# Fitting a nanobody to a ridge of tryptophans

Tryptophan poses an awkward chemical problem: its broad, greasy ring rewards close cover, but covering it can bury nearby polar groups that still need partners. This site is crowded with tryptophans. It belongs to a tRNA ligase phosphodiesterase domain-containing protein from an unclassified Trichocoleus.

Target sequence: MKGILWARLQSNLLLNPLYPNGQPHHITLRYGADRRWWFWLEGVHFVAVAQELAHNRRVQAIAVQLPWWVKILCTNPHPHITLSWIDGAKAKESNEMLSQPHTSFPIRLAVECRIEFKLFHD

Starting nanobody: QVQLQESGGGLVQAGGSLRLSCAASGSIGSHYFMGWYRQAPGKQREFVAISFGGNTRYAGSVKGRFTISRDNAKNTVYLQMNSLEPEDTAVYYCNVIDEGEPYWGQGTQVTVSA

In silico complex, binder last:
């Protein structure tokens, strides 16, 4: 049973989107994960710290700092929440944006999260 | 490379107790999870218990009977198994998650006789 291990946001972030598509929804921890090894994490709560509001010409994302025990679960070198994107872009472009030069604004905001497993087929 | 050494398996009567140990050595970081899975004959490997970030989680079938504990100074995890039942019969595998990668021990046999 393959899917995505992610942290679902438990409250609305009051940040203005730059682009017409998207809404803050989750932090991806492991894409293509096997639920047999990770299902014990479902329902676990934690708090992340939003530390950067970042964008380029295509996507806008919030870079987050994770607790150490969540960070070791995360396959992304730049844990983040995708906030918005232009027509024709995709949320996954946030990874590349955060690894390259981009426009950055420091922020500090507590983000309450709940770990979920999203199956690819449902 | 992480190396896992398990001990404490054996044969026990129903209602009895066993304590499993697993020591991790080698190139292990300072932040990692340790836990236990098991595999009964003809079944898939299943989750038993894990220690992570100062927290613990248990499979529903063992909650209240099994206790996981950890000695960080020795990089060792323990599984205290009380009130053992025949359906607890399985090979028990130590699991370490370090830098997001799971590592597995060779397994130790636990057999619970009626």
């Amino acid at each position: 049973m393959k899917g995505i291990l992610w942290a679902r946001l438990q409250s609305n972030l009051l940040l203005n989107p730059l682009y017409p598509n998207g809404q803050p929804h989750h932090i991806t921890l492991r894409y293509g994960a096997d639920r047999r090894w990770w299902f014990w994490l479902e329902g676990v709560h934690f708090v992340a710290v939003a530390q950067e509001l970042a964008h380029n010409r295509r996507v806008q994302a919030i870079a987050v700092q994770l607790p150490w025990w969540v960070k070791i679960l995360c396959t992304n070198p730049h844990p983040h929440i995708t906030l918005s994107w232009i027509d024709g872009a995709k949320a996954k472009e946030s990874n590349e944006m955060l690894s390259q030069p981009h426009t950055s604004f420091p922020i500090r905001l507590a983000v309450e999260c709940r770990i979920e497993f999203k199956l690819f087929h449902d | 490379q992480v190396q896992l050494q398990e001990s404490g398996g054996g044969l026990v009567q129903a209602g009895g107790s066993l304590r499993l140990s697993c020591a991790a050595s080698g190139s292990i970081g300072s932040h990692y999870f340790m836990g236990w899975y098991r595999q009964a004959p003809g079944k898939q490997r299943e989750f038993v218990a894990i220690s992570f970030g100062g927290n613990t989680r248990y499979a529903g079938s063992v909650k209240g009977r099994f206790t996981i504990s950890r000695d960080n100074a020795k990089n060792t995890v323990y599984l205290q198994m009380n009130s053992l039942e025949p359906e607890d019969t399985a090979v028990y595998y130590c699991n370490v998650i370090d830098e997001g990668e799971p590592y597995w021990g060779q397994g130790t046999q636990v057999t619970v006789s009626a």

Every structure and outcome here is a computational prediction, with no assay behind it. Numbering runs sequentially along each chain, rather than by an antibody scheme. Swaps are always in the binder, and each design is compared with the reference, the best so far.

## The CDR2 and CDR3 flanks

Problem: Binder Arg57 hydrogen-bonds to the target backbone at Trp40 and Glu42, while Ile97 rests on target Trp38. Does p.Arg57Ile + p.Ile97Ala reduce affinity?

Solution: Yes, predicted affinity falls, and no reliable pose emerges. Isoleucine's side chain cannot hydrogen-bond and alanine covers little, so either could be responsible.

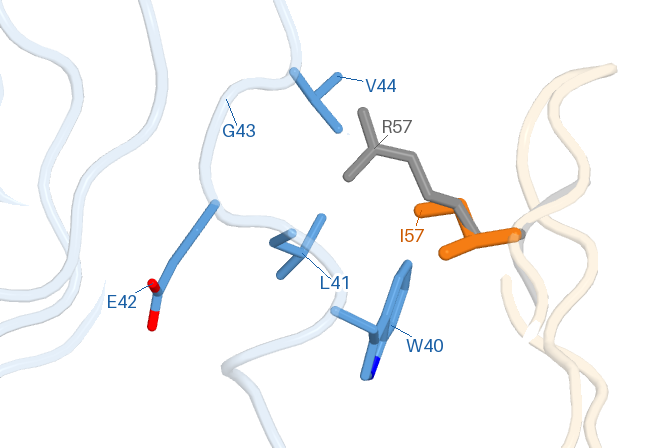
Here p.Arg57Ile is overlaid on the reference pose near target Trp40 and Glu42, with the old side chain gray, the new orange and the target blue. These views use one predicted model apiece and draw its polar contacts as dashes; some don't hold up in repeat predictions, and the text doesn't count them.

Problem: Ile97 touches target Trp38, and Pro102 has no lasting partner. Does the binder attach better after p.Ile97Phe + p.Pro102Ile?

Solution: Yes, it is predicted to, and this becomes the reference. Phe97 spans target Trp38, Ile72 and Leu73, while Ile102 covers Trp37 and Trp38. The extra nonpolar cover probably outweighs binder Gly100's lost backbone hydrogen bonds.

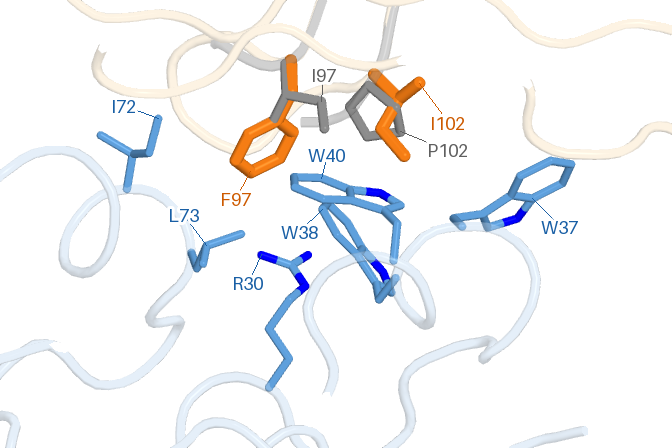
The swaps p.Ile97Phe + p.Pro102Ile beside target Trp37, Trp38, Ile72 and Leu73.

Problem: Arg57 holds the target backbone and touches Val44; Ile102 covers target Trp37 and Trp38. Does p.Arg57His + p.Ile102Val disrupt association?

Solution: Yes, modelled association suffers badly, leaving the pose uncertain. Both replacements are shorter and may miss their partners.

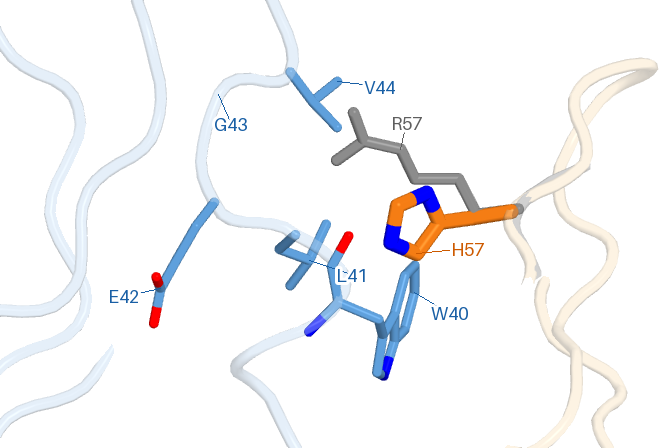
The swap p.Arg57His on the reference pose, near target Trp40, Glu42 and Val44.

Problem: Tyr32 grazes target Trp68 and Ile72, while Phe52 lies against Trp40, Val44 and Trp69. Does p.Tyr32Leu + p.Phe52Leu lower affinity?

Solution: Yes, computed affinity drops sharply, with no dependable pose. Leucine is greasy, but may be a poor substitute for a flat ring.

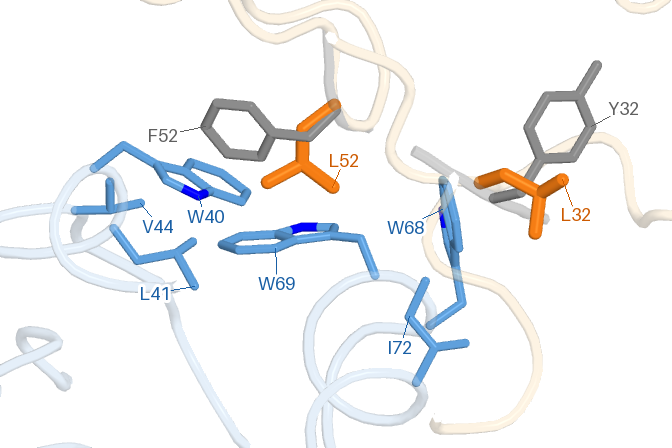
The swaps p.Tyr32Leu + p.Phe52Leu near target Trp40, Val44, Trp68 and Trp69.

## Around the target's Trp69 helix

Problem: Phe33 nestles among target Trp40, Trp69, Ile72 and Leu73; Gly100 brushes Arg30. Does p.Phe33Tyr + p.Gly100Ser improve attachment?

Solution: Yes, predicted attachment improves, and both swaps carry forward. Tyr33 keeps the packing and adds a hydrogen bond to the target's Trp69 backbone. Ser100 finds no steady partner, so the new hydroxyl at 33 is the likelier, though unproven, cause.

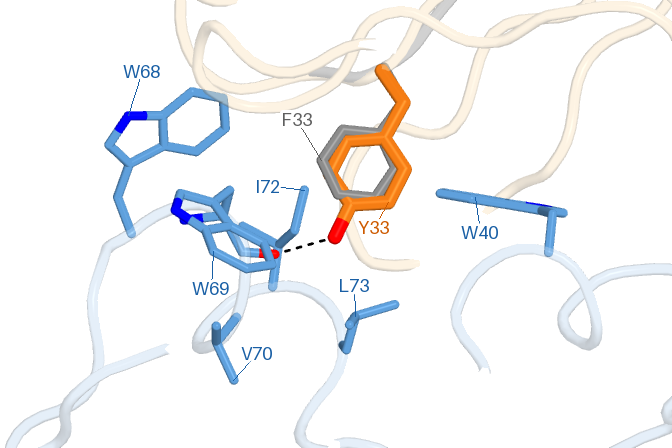
The swap p.Phe33Tyr among target Trp40, Trp69, Ile72 and Leu73.

Problem: Tyr33 packs into that cluster and bonds to target Trp69; Phe97 covers Trp38, Ile72 and Leu73. Does p.Tyr33His + p.Phe97Ile disrupt association?

Solution: No, modelled association is about unchanged, and the reference stays. His33 keeps the bond but trades target Trp40 and Leu73 for Trp68, and Ile97 releases Ile72. New backbone bonds from binder Ser100 to target Arg30 and Ile72 may compensate.

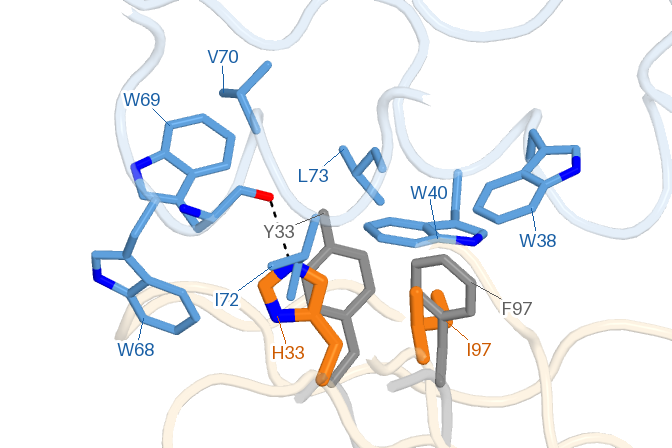
The swaps p.Tyr33His + p.Phe97Ile near target Trp38, Trp69 and Leu73.

Problem: Phe52 meets target Trp40, Val44 and Trp69; Phe97 meets Trp38, Ile72 and Leu73. Does p.Phe52Gly + p.Phe97Tyr reduce affinity?

Solution: Yes, predicted affinity plunges, and the pose is unresolved. Glycine removes a whole ring, while tyrosine may push a hydroxyl into greasy surroundings.

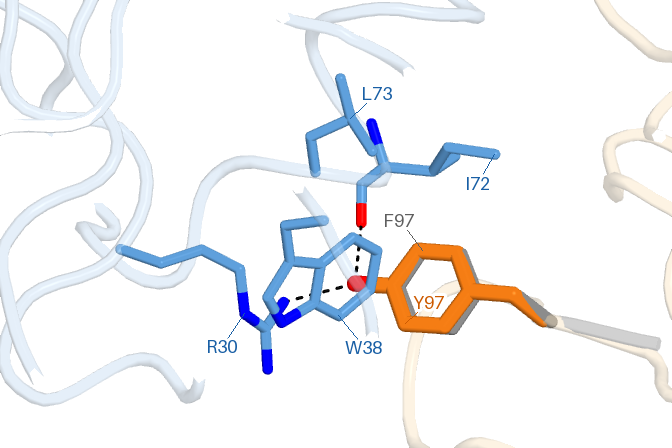
The swap p.Phe97Tyr beside target Trp38, Ile72 and Leu73.

Problem: Tyr33 and Arg57 both combine packing with hydrogen bonds to the target backbone. Does the binder hold better after p.Tyr33Ile + p.Arg57Asn?

Solution: No, it is expected to hold far less well. Ile33 touches only target Trp69 and Leu73, without the bond, and Asn57 reaches Trp40's backbone but not Glu42's. New hydrogen bonds elsewhere apparently cannot compensate.

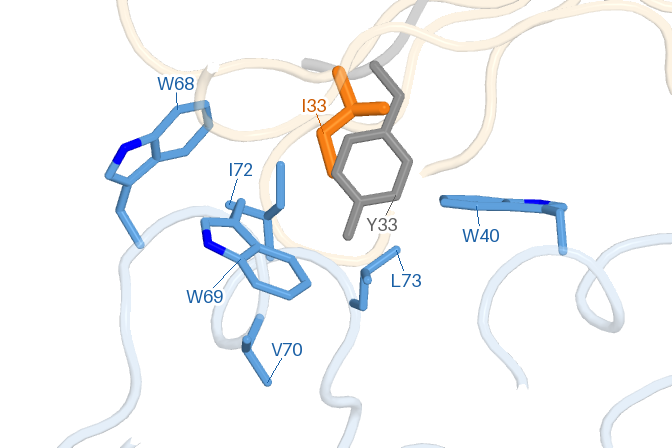
The swap p.Tyr33Ile near target Trp40, Trp69, Ile72 and Leu73.

Problem: His31 leans on target Trp68, and Phe97 on Trp38, Ile72 and Leu73. Does p.His31Leu + p.Phe97Ile disrupt association?

Solution: No, predicted association is greatly strengthened, giving a new reference. Leu31 makes no lasting contact, but binder Tyr32 settles onto target Trp68 and Trp69. Ile97 bridges target Trp38 and Trp40, and binder Tyr37 gains a bond to the Arg36 backbone. The benefit may come from neighbors reseating, and neither swap can claim it alone.

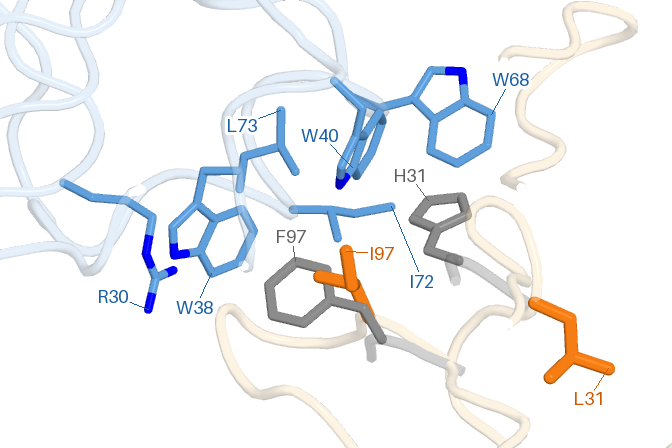
The swaps p.His31Leu + p.Phe97Ile near target Trp38, Trp40 and Trp68.

Problem: Tyr33 fills its cluster, while Ser100 now bonds through its backbone to target Arg30 and Ile72 and touches Thr75. Does p.Tyr33Gln + p.Ser100Gly lower affinity?

Solution: Yes, computed affinity falls steeply. Both positions keep their hydrogen bonds, but Gln33 packs against target Ile72 alone, Gly100 leaves Thr75, and binder Tyr32 loses its tryptophans. Bonds without the packing seem insufficient.

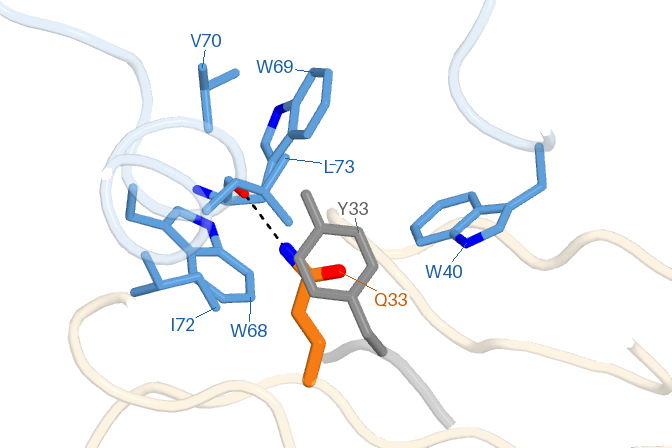
The swap p.Tyr33Gln among target Trp40, Trp69, Ile72 and Leu73.

## The target's Trp40 and the surrounding rim

Problem: Phe52 covers target Trp40 and Val44; Ile97 bridges Trp38 and Trp40. Does p.Phe52Leu + p.Ile97Gly improve attachment?

Solution: No, modelled attachment is much poorer. Leu52 keeps only Trp40, Gly97 has no stable contact, and the pose shifts. A new salt bridge from binder Glu99 to target Arg30 apparently cannot replace the lost cover.

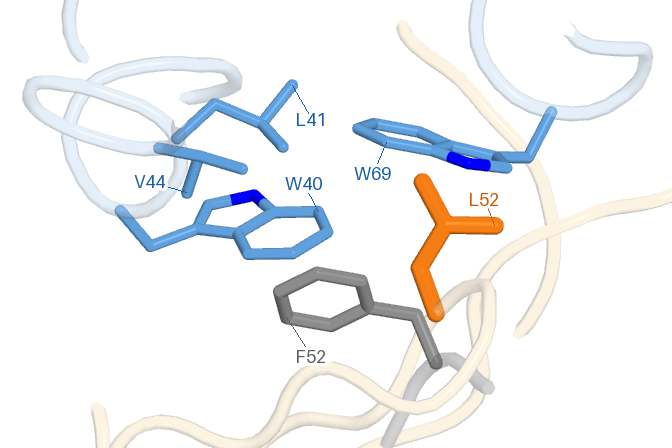
The swap p.Phe52Leu beside target Trp40 and Val44.

Problem: Arg57 bonds to the target's Trp40 and Glu42 backbone; Ser100 sits against Arg30, Ile72 and Thr75. Does p.Arg57Phe + p.Ser100Trp disrupt association?

Solution: Yes, severely in the prediction, with no trustworthy pose. Phenylalanine cannot make arginine's bonds, and tryptophan may crowd the loop.

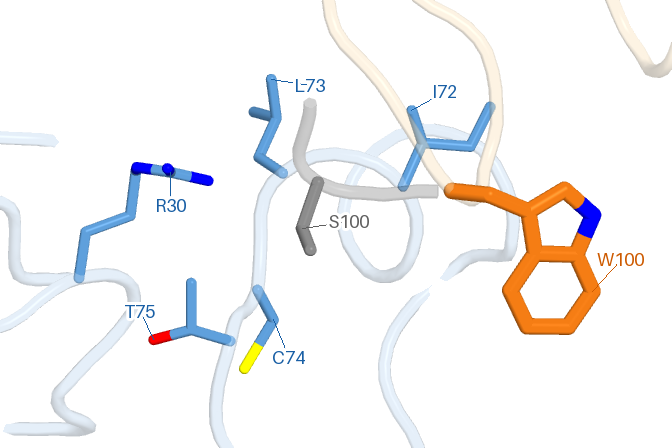
The swap p.Ser100Trp on the reference pose, near target Arg30, Ile72 and Thr75.

Problem: Ser30 skims target Trp68 and Ile72, and Arg57 makes its backbone bonds. Does p.Ser30Met + p.Arg57Ile reduce affinity?

Solution: Yes, predicted affinity drops heavily, and no clear pose forms. Since Ser30 hardly engages, losing arginine is the stronger suspect.

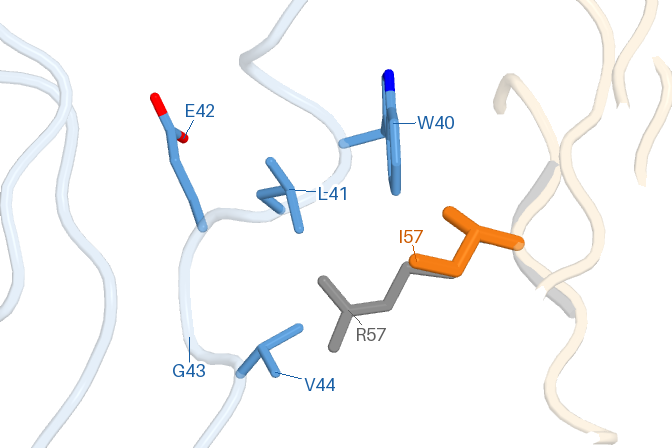
The swap p.Arg57Ile on the reference pose, near target Trp40 and Glu42.

Problem: Ser30 lies lightly by target Trp68 and Ile72, and Phe52 covers Trp40 and Val44. Does the binder attach better after p.Ser30Tyr + p.Phe52Leu?

Solution: No, it is predicted to attach far less well. Tyr30 reaches Trp68, but Leu52 merely grazes Trp40, suggesting that a ring at the rim cannot replace one at 52.

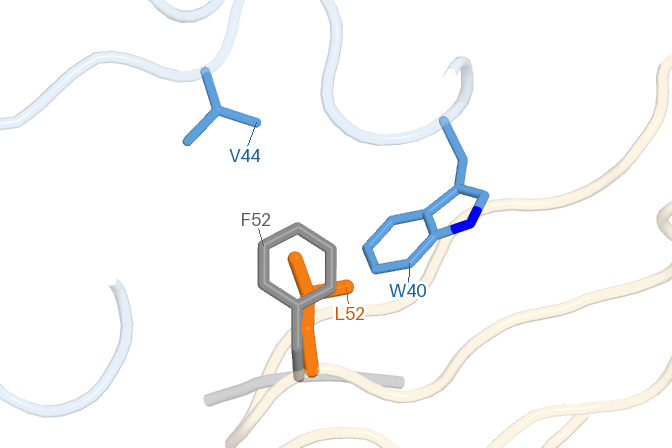
The swap p.Phe52Leu beside target Trp40 and Val44.

Problem: Arg57 grips the target backbone, and Ile102 covers target Trp37 and Trp38. Does p.Arg57Lys + p.Ile102Asp disrupt association?

Solution: Yes, computed association weakens greatly. Lys57 touches target Trp40 without the bonds, and Asp102 abandons the tryptophans for a salt bridge with Arg30. Charge alone seems to replace neither arginine's forked donor group nor nonpolar cover.

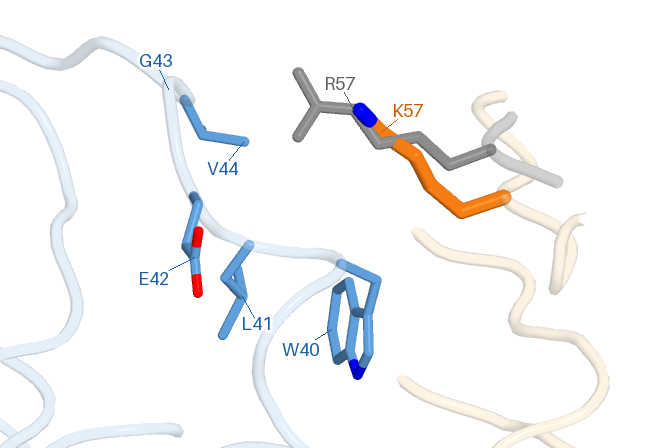
The swap p.Arg57Lys near target Trp40 and Glu42.

Problem: Tyr33 bonds to the target backbone at Trp69, and Arg57 at Trp40 and Glu42. Does p.Tyr33Trp + p.Arg57Val lower affinity?

Solution: Yes, expected affinity falls a long way, with no convincing pose. Valine cannot supply those bonds, and tryptophan may be too bulky.

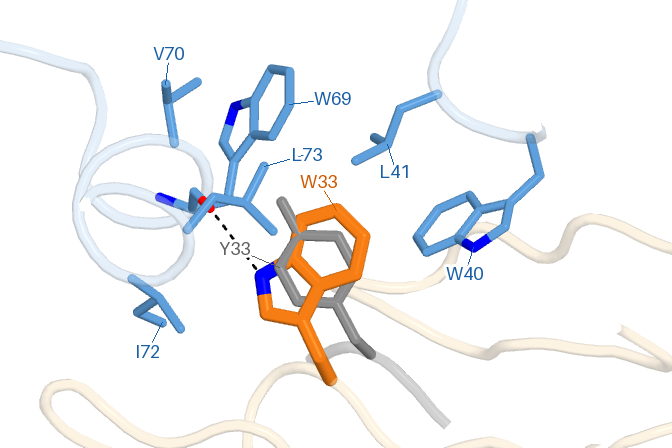
The swap p.Tyr33Trp among target Trp40, Trp69, Ile72 and Leu73.

Problem: Glu99 brushes target Ile72, while Ser100 engages Arg30, Ile72 and Thr75. Does p.Glu99Phe + p.Ser100Gln improve attachment?

Solution: No, predicted attachment is about as before, so the reference stands. Phe99 finds no regular partner. Gln100 keeps serine's contacts and adds a bond to the target's Lys71 backbone, which may be too exposed to matter.

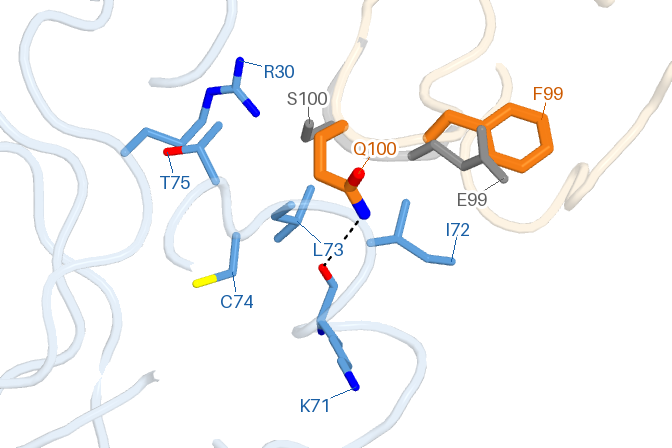
The swaps p.Glu99Phe + p.Ser100Gln near target Arg30, Lys71, Ile72 and Thr75.

Problem: Tyr32 rests on target Trp68 and Trp69, and Phe52 on Trp40 and Val44. Does p.Tyr32Thr + p.Phe52Leu disrupt association?

Solution: Yes, modelled association is far weaker. Thr32 touches Trp68 and Ile72, and Leu52 touches Trp40 and Trp69, but binder Tyr33 loses Trp69 and Ile72. The two rings may help seat Tyr33.

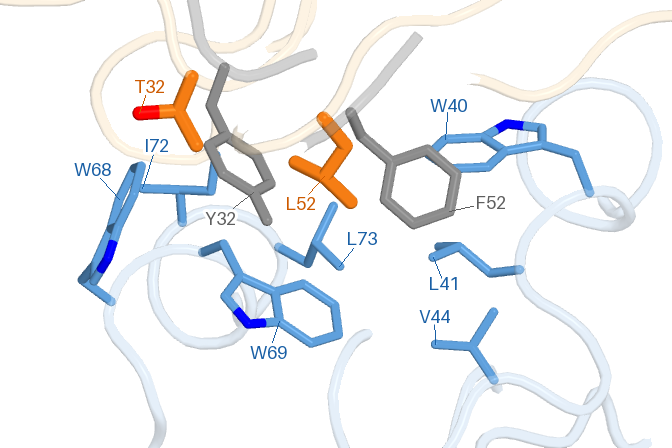
The swaps p.Tyr32Thr + p.Phe52Leu near target Trp40, Trp68, Trp69 and Ile72.

Problem: Ile50 touches target Trp40, and Ile102 covers Trp37 and Trp38. Does p.Ile50Thr + p.Ile102Phe reduce affinity?

Solution: Yes, predicted affinity decreases. Both replacements keep their partners, so their own contacts do not explain it. Elsewhere, binder Arg57 loses its bond to target Glu42 and Tyr37 its bond to Arg36, which may contribute.

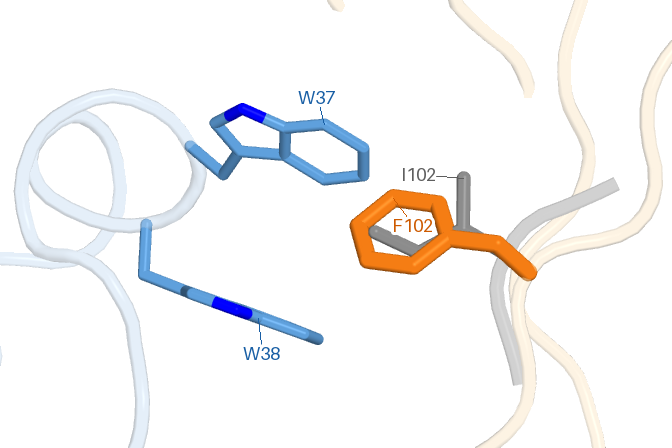
The swap p.Ile102Phe beside target Trp37 and Trp38.

## The whole interface

The best design is the ninth, which carries p.His31Leu + p.Phe33Tyr + p.Gly100Ser + p.Pro102Ile, with position 97 back at isoleucine. It is predicted to bind far better than the start, through a confidently modelled interface.

Final nanobody: QVQLQESGGGLVQAGGSLRLSCAASGSIGSLYYMGWYRQAPGKQREFVAISFGGNTRYAGSVKGRFTISRDNAKNTVYLQMNSLEPEDTAVYYCNVIDESEIYWGQGTQVTVSA

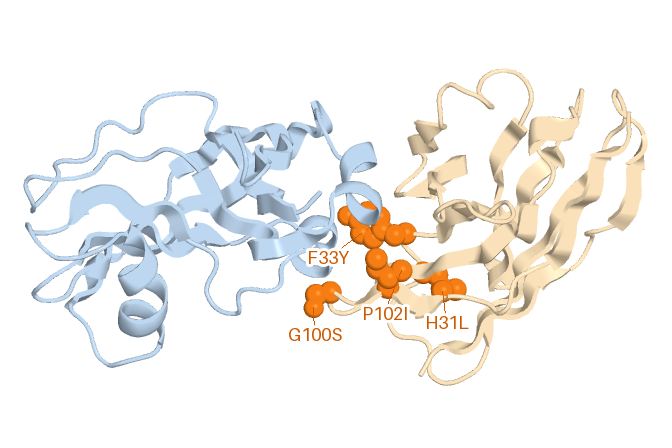
The final complex, with the target pale blue, the binder pale orange and side chains that differ from the start as orange spheres.

The predictions favor close nonpolar cover combined with hydrogen bonds to the target backbone. Binder position 33 suits a ring that can also bond to target Trp69, with tyrosine preferred and histidine tolerated in one pairing. Tyr32 covers target Trp68 and Trp69, Phe52 covers Trp40 and Val44, and Arg57 reaches the Trp40 and Glu42 backbone. Isoleucines at 50, 97 and 102 fit against the target's tryptophans, supported by framework Tyr37, Arg45, Phe47 and Trp104. Position 100 works largely through its backbone and accepts serine or glutamine.

The predictions argue against replacing Arg57 or Phe52, stripping the side chain at 97, or trading tryptophan cover for salt bridges. Every design that changed Arg57 or Phe52 fares worse, although swaps always come in pairs, so each position's share remains an inference.